# Mutating a minibinder against a Longimicrobium BIG2 domain-containing protein

Target, BIG2 domain-containing protein from Longimicrobium (possibly one domain of it): MFTETRKLINRAALVLAATAMLAACDDDGTGPDDHDHDEAAGLVILDQNNATVVSVNASRQVTGSLSVKAGQAKHLEVWFVAEDGDRFQPDGAEHTLDWTVANESIAVIDSHGDHMDLDGVAAGSTAVVFSILHGNHSDYDSPSIPITVTP

Starting binder and first reference: NFLDDFQDFLEPYFEGKIAVQFRLTFRYIRTYQRMRRDGAPEQNIENARKILIRQIRRFLDALADYLGKKNPAITRIAMDFLQNVLRQLQ

This is the structural model for those sequences.
């Protein structure tokens, strides 16, 4: 369907298979301008009623899960938790929130303005990892957080 | 494949929050294409199509605001591609 796209010859056959190794290297944010509370040790996810539906502690243990009905959306708020317990969100400039859903044929997560929603695509189970990105590396990657999409 | 090459070409020109929207949009395009290729149930494809249309419209709005800042030629290339995808989805 996108036939004129074959004219874009600058194909970079870059295989970006190194994501797992980058997730293990959360280390070199050593500058004096690392922004207060940018060092996450865990996270919490709140629903539209400010109820905690997921928590990740400093030992990377996941409590809870995400759920939505196929064809519907559910509000989420993701807060990272510093070692001192303070909750924070990335500033959106040098530090940005990103995420990877393992099977986006089941569920997707979108961001719109200051909102984040879990959208149900198809009944099934998948998982999401939330990250704080800083330049070309990740400052924090969560463990896999379970997602269930119901019929 | 073309979509991977096109994304790799554009990606270095987007930073911050716009880069998040850029990656999200391309993830949704791939999801839609895969579901159609694999013959997913019609309702699931319809759910993915609605989500993709919504995301393309959101990203086009963000690109319009971005157009006068950095890399306007790249931004227009992205907008033209997405307007074409949107037309085919509707």
């Amino acid at each position: 369907m996108f036939t004129e796209t074959r004219k874009l010859i600058n194909r970079a056959a870059l295989v970006l298979a190194a994501t797992a190794m980058l997730a293990a290297c959360d280390d070199d944010g050593t500058g004096p301008d690392d922004h207060d509370h940018d060092e996450a040790a865990g996270l919490v996810i709140l629903d539209q009623n400010n109820a905690t539906v997921v928590s990740v502690n400093a030992s990377r243990q996941v409590t809870g899960s995400l759920s939505v009905k196929a064809g519907q959306a559910k509000h989420l708020e993701v807060w990272f938790v510093a070692e001192d317990g303070d909750r924070f969100q990335p500033d959106g400039a040098e530090h940005t929130l990103d995420w990877t859903v393992a099977n986006e044929s089941i569920a997707v997560i979108d961001s719109h303005g200051d909102h984040m929603d879990l959208d149900g695509v198809a009944a099934g189970s998948t998982a999401v990892v939330f990250s704080i990105l800083h330049g070309n590396h990740s400052d924090y990657d969560s463990p896999s957080i379970p997602i269930t999409v119901t019929p | 494949n073309f979509l991977d090459d096109f994304q790799d070409f554009l990606e270095p020109y987007f930073e911050g929050k716009i880069a998040v929207q850029f990656r999200l949009t391309f993830r949704y395009i791939r999801t839609y294409q895969r579901m159609r290729r694999d013959g997913a149930p019609e309702q699931n494809i319809e759910n993915a199509r609605k989500i993709l249309i919504r995301q393309i419209r959101r990203f086009l709005d963000a690109l319009a605001d971005y157009l006068g800042k950095k890399n306007p030629a790249i931004t227009r290339i992205a907008m033209d591609f997405l307007q074409n995808v949107l037309r085919q989805l509707q």

Every structure and effect on binding here is a computed prediction, not a measurement.

## 1. R23→K/Q88→Y

Q: Binder R23 grazes target D98, and binder Q88 makes no lasting contact. What does R23→K/Q88→Y do to affinity?

A: Nothing meaningful; predicted affinity holds steady, and the reference stays. The binder shifts, and neither new residue engages the target, so these positions probably contribute little here.

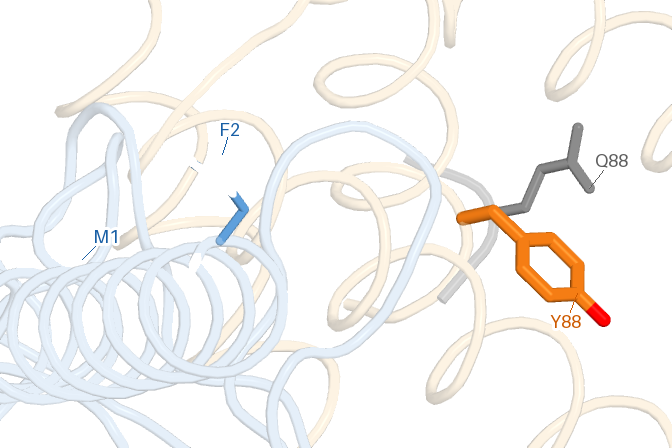
Q88→Y with target M1 and F2, showing the old side chain in gray, the new in orange and the target in blue. In every panel, a dashed line is a polar contact in that particular model; only those that persist from model to model count as bonds in the text.

## 2. R54→K

Q: Binder R54, on helix 3, forms salt bridges with target D110 and D119. If we make R54→K, do we lose affinity?

A: Yes, predicted affinity falls, so R54 stays. Lysine keeps only the bridge to D110, perhaps because it cannot span this pair as arginine's broad tip does.

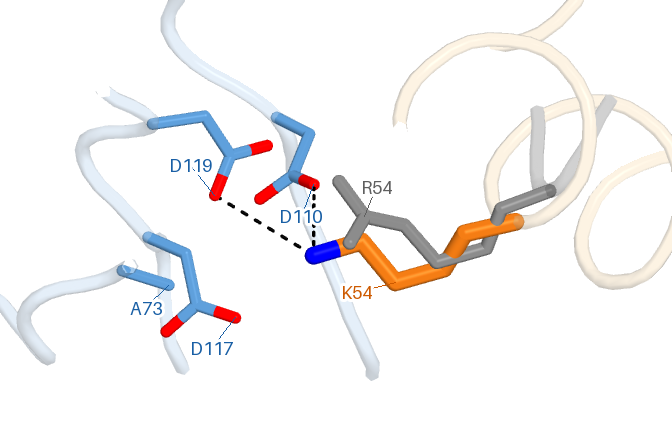
R54→K with target D110, D117 and D119.

## 3. D5→A/K17→L/I51→T/R58→L

Q: Binder D5 has no stable partner, and K17 brushes target G92. Binder I51 rests on target V108 and D119, while R58 pairs with target D110 and leans on H112. Does D5→A/K17→L/I51→T/R58→L leave binding intact?

A: No, it severely impairs predicted binding, and the variant is dropped. No reliable pose emerges. Lost nonpolar packing and charge pairing may matter, but no mutation can be singled out.

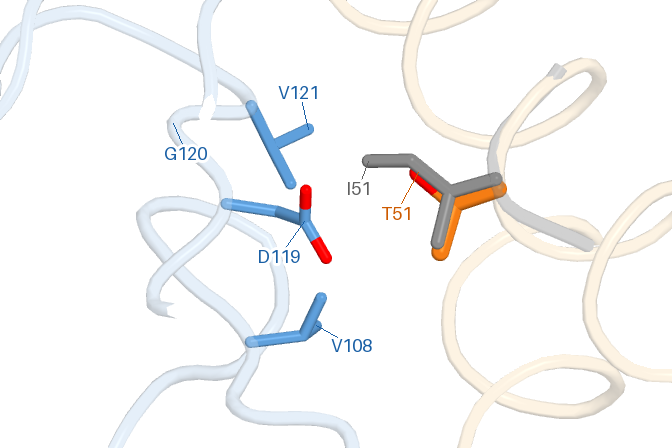
I51→T overlaid on the reference pose, with target V108, D119 and V121.

## 4. R27→H

Q: Binder R27, on helix 2, bridges to target D98, hydrogen-bonds to the W99 backbone and lies against E104. What does R27→H do to affinity?

A: It lowers predicted affinity sharply, so R27 stays. The binder's placement becomes uncertain. Shorter and mostly neutral, histidine probably cannot serve this acidic patch as arginine does.

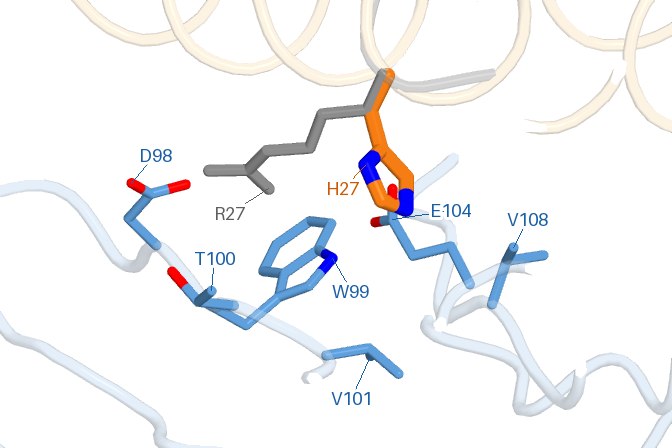
R27→H overlaid on the reference pose, with target D98, W99 and E104.

## 5. N47→G

Q: Binder N47, on helix 3, touches target G71 and V121 and hydrogen-bonds to the V121 backbone. If we make N47→G, do we lose affinity?

A: Yes, computed affinity falls steeply, and N47 is retained. There is no dependable pose to inspect, but glycine removes the bonding side chain and may also loosen the helix.

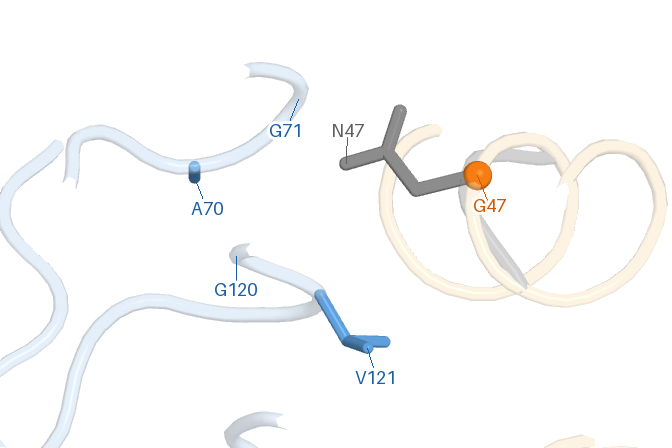
N47→G overlaid on the reference pose, with target G71 and V121.

## 6. L24→M/N84→E

Q: Binder L24, on helix 2, sits against target W99 and D110, while binder N84 is outside the interface. Does L24→M/N84→E leave binding intact?

A: Yes, and it greatly improves predicted binding, making this the reference. In a shifted pose, M24 keeps leucine's partners and adds target S111. Methionine's flexible reach is a plausible cause, since E84 finds no partner, but the mutations are not tested separately.

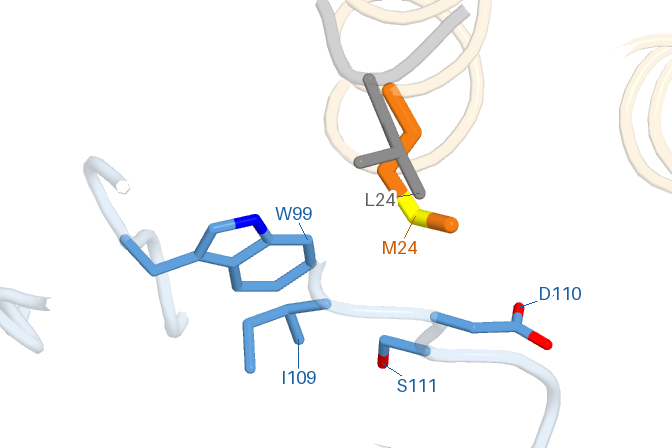
L24→M with target W99, D110 and S111.

## 7. R23→K/R54→Y

Q: Binder R23 now forms a salt bridge with target D98, and R54 pairs with target D110 and D119. What does R23→K/R54→Y do to affinity?

A: It lowers modelled affinity greatly, and the reference stands. No convincing pose is found. Tyrosine brings uncharged bulk to an acidic patch, a likely cost, though lysine may also suit D98 less well.

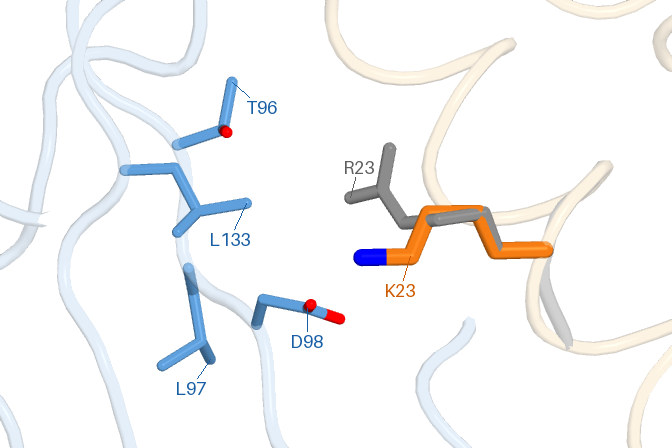
R23→K overlaid on the reference pose, with target T96, D98 and L133.

## 8. K17→Q/R54→S

Q: Binder K17 rests on target G92, and R54 bridges target D110 and D119. If we make K17→Q/R54→S, do we lose affinity?

A: Yes, predicted affinity drops heavily, and neither mutation is kept. Both positions lose contact, the pose moves, and binder R27 trades its bonds to target D98 and W99 for a salt bridge with E104. Removing positive charge without adding contacts at these positions may explain the loss.

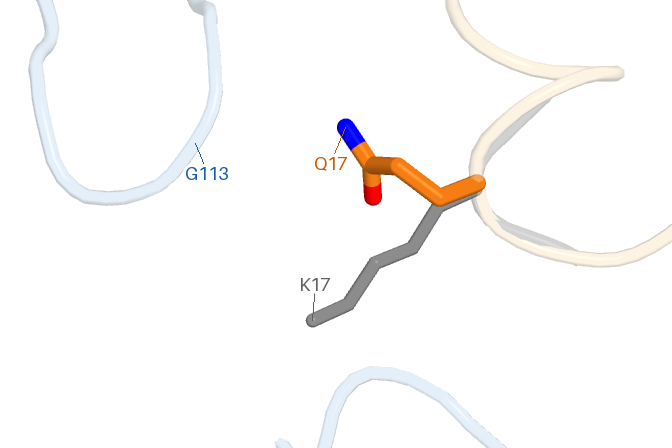
K17→Q with target G113, the reference overlaid on the variant's pose.

## 9. K17→R/Q21→R/R27→N/M35→Q

Q: Along binder helix 2, K17 touches target G92, Q21 bonds to the target S111 backbone, R27 holds target D98 and W99, and M35 covers target S105 and V121. Does K17→R/Q21→R/R27→N/M35→Q leave binding intact?

A: No, predicted binding is badly impaired, and the reference stays. The pose is unresolved. Losing R27 is a reasonable suspect given variant 4, although the other mutations may contribute.

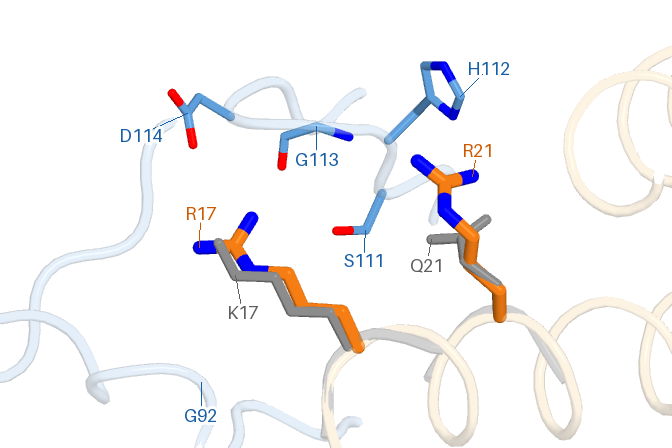
K17→R/Q21→R overlaid on the reference pose, with target G92, S111 and H112.

## 10. R23→I/T31→Y/I51→R/R58→T

Q: Binder R23 pairs with target D98, T31 touches target E104, I51 covers target V108 and D119, and R58 engages target D110 and H112. What does R23→I/T31→Y/I51→R/R58→T do to affinity?

A: It lowers expected affinity drastically, and the variant is set aside. With no trustworthy pose, we can only suspect lost salt bridges or crowding by the larger residues at 31 and 51.

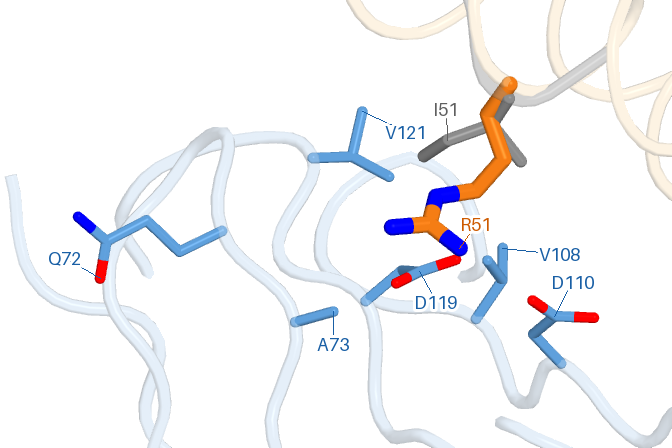
I51→R overlaid on the reference pose, with target V108, D110 and D119.

## 11. A48→D/R54→I

Q: Binder A48 just reaches target V121, and R54 pairs with target D110 and D119. If we make A48→D/R54→I, do we lose affinity?

A: Yes, predicted affinity plunges, and the reference is unchanged. The binder cannot be placed with confidence. Isoleucine cannot form salt bridges, and aspartate may sit poorly beside a valine on an already acidic face.

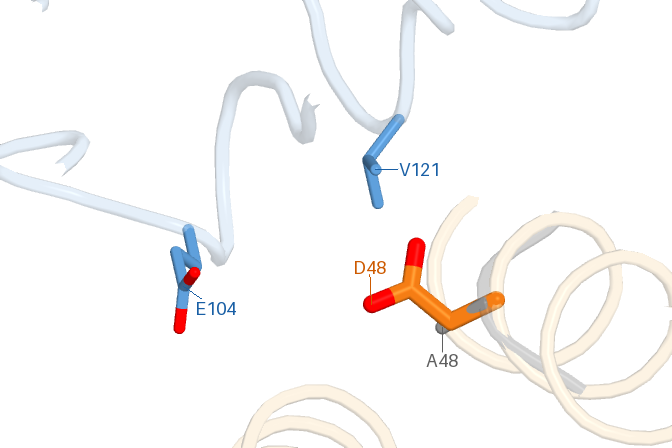
A48→D overlaid on the reference pose, with target E104 and V121.

## 12. Q55→A

Q: Binder Q55, on helix 3, only skims target D110. Does Q55→A leave binding intact?

A: No, it impairs computed binding, so Q55 stays. Alanine loses contact, the binder shifts, and its Q21 gives up the target S111 backbone bond to rest on H112. The cost may therefore be indirect.

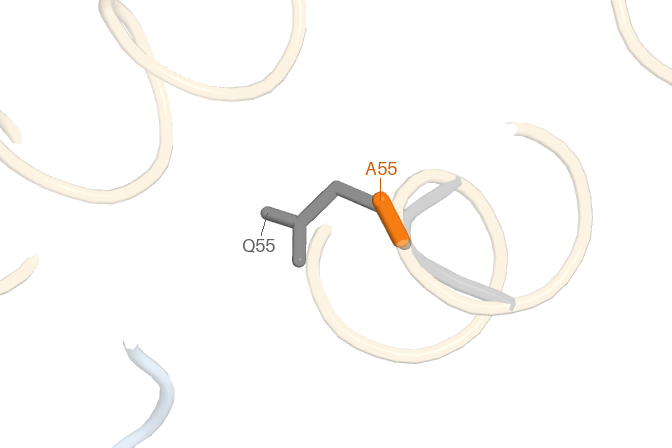
Q55→A, with the reference overlaid on the variant's pose and no target residue near enough to draw.

## 13. Q21→K

Q: Binder Q21 hydrogen-bonds to the backbone of target S111. What does Q21→K do to affinity?

A: It raises predicted affinity, and this variant becomes the reference. Lysine keeps that bond, adds one to the S111 side chain and forms a salt bridge with target D110. As the pose shifts, binder R27 leaves target D98 and W99 to pair with E104, which binder Y28 also engages, and binder M24 loses target S111. The new charge pairing probably helps outweigh these losses.

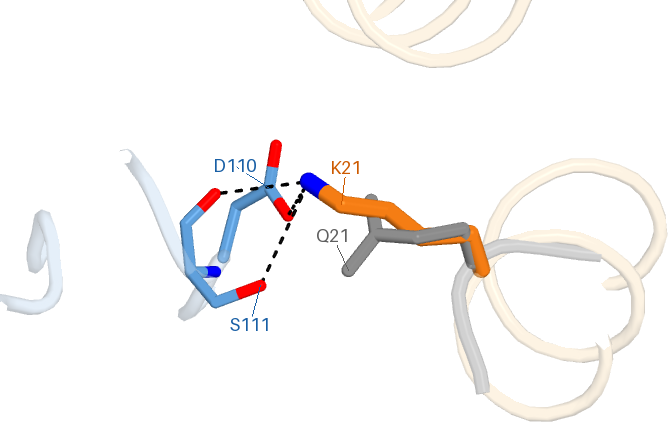
Q21→K with target D110 and S111, the reference overlaid on the variant's pose.

## 14. M24→H/K50→R/R54→K/Q55→M

Q: Binder M24 lies on target W99 and D110, and binder K50 has no steady partner. Binder R54 now bridges only to target D119, while Q55 grazes target V108 and D110. If we make M24→H/K50→R/R54→K/Q55→M, do we lose affinity?

A: No, we gain predicted affinity, and all four mutations enter the reference. In the adjusted pose, H24 hydrogen-bonds to target D98 and W99 while still packing against W99. K54 bridges target D117 and D119, M55 rests on target D110, and R50 stays free.

Histidine's polar bonds may help, but no contribution is isolated. R54→K alone is costly in variant 2, so its effect may depend on its neighbours or be outweighed here.

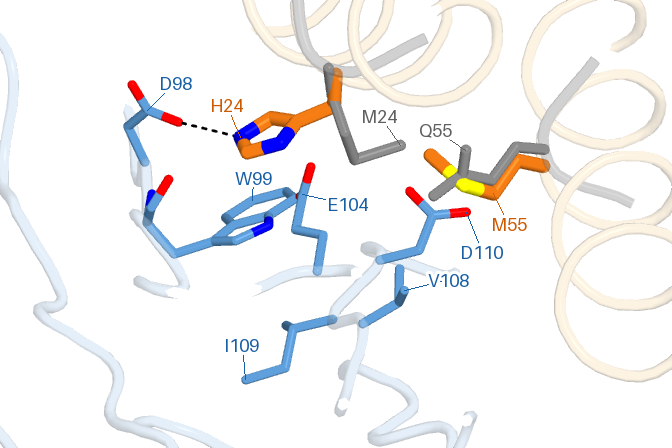
M24→H/Q55→M with target D98, W99 and D110.

## 15. K21→R/K54→N/M55→L/R58→G

Q: Binder K21 holds target D110 and S111, and K54 bridges target D117 and D119. Binder M55 touches target D110, while R58 bonds to target D110, H112 and D117. Does K21→R/K54→N/M55→L/R58→G leave binding intact?

A: Yes, predicted binding is essentially untouched, and the reference stays. R21 keeps the target S111 backbone bond, L55 rests on target D110, N54 hardly reaches it, and G58 loses contact. The contacts do not explain why shedding these salt bridges costs so little.

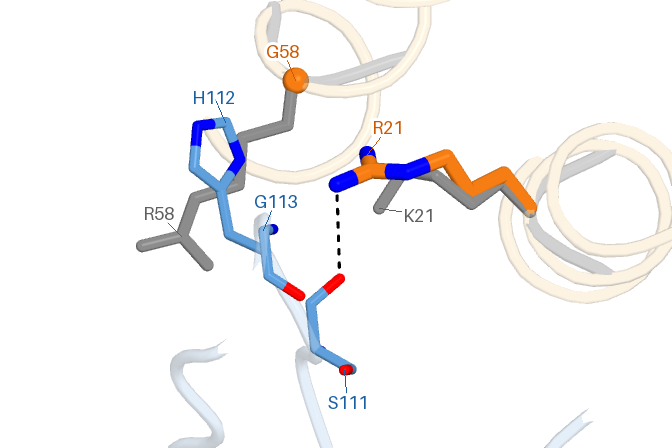
K21→R/R58→G with target S111, H112 and G113, the reference overlaid on the variant's pose.

## What the predictions favor

The best design is variant 14, predicted to bind far better than the start. It carries Q21→K/L24→H/K50→R/R54→K/Q55→M/N84→E.

Final binder: NFLDDFQDFLEPYFEGKIAVKFRHTFRYIRTYQRMRRDGAPEQNIENARRILIKMIRRFLDALADYLGKKNPAITRIAMDFLQEVLRQLQ

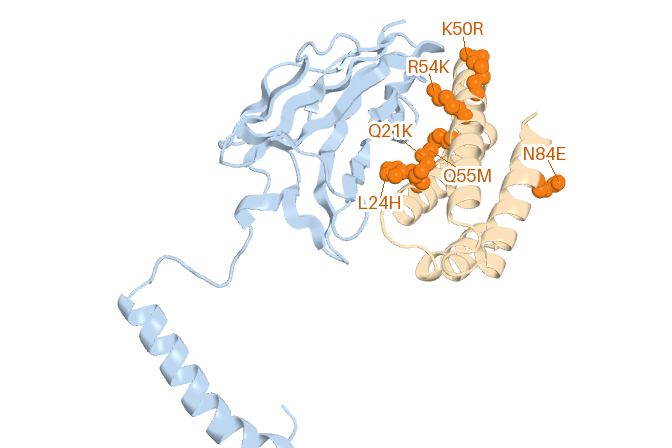
The final complex, with the target pale blue, the binder pale orange and side chains that differ from the start as orange spheres.

The predictions favor a positively charged face on binder helices 2 and 3, set against target D98, E104, D110, D117 and D119. On helix 2, they favor lysine at 21 for target D110 and S111, and keeping arginine at 23 and especially 27. Position 24 suits a side chain that lies against target W99, such as methionine or a histidine that also hydrogen-bonds.

On helix 3, they favor asparagine at 47 for the target V121 backbone, isoleucine at 51 over target V108, and something larger than alanine at 55. Basic residues at 54 and 58 pair with the target's aspartates, although variant 15 shows they are not always required.

The clearest mutations to avoid are R27→H and N47→G, followed by Q55→A. Polar replacements at 51, and tyrosine, serine or isoleucine at 54, also accompany large predicted losses, but are only tested alongside other mutations.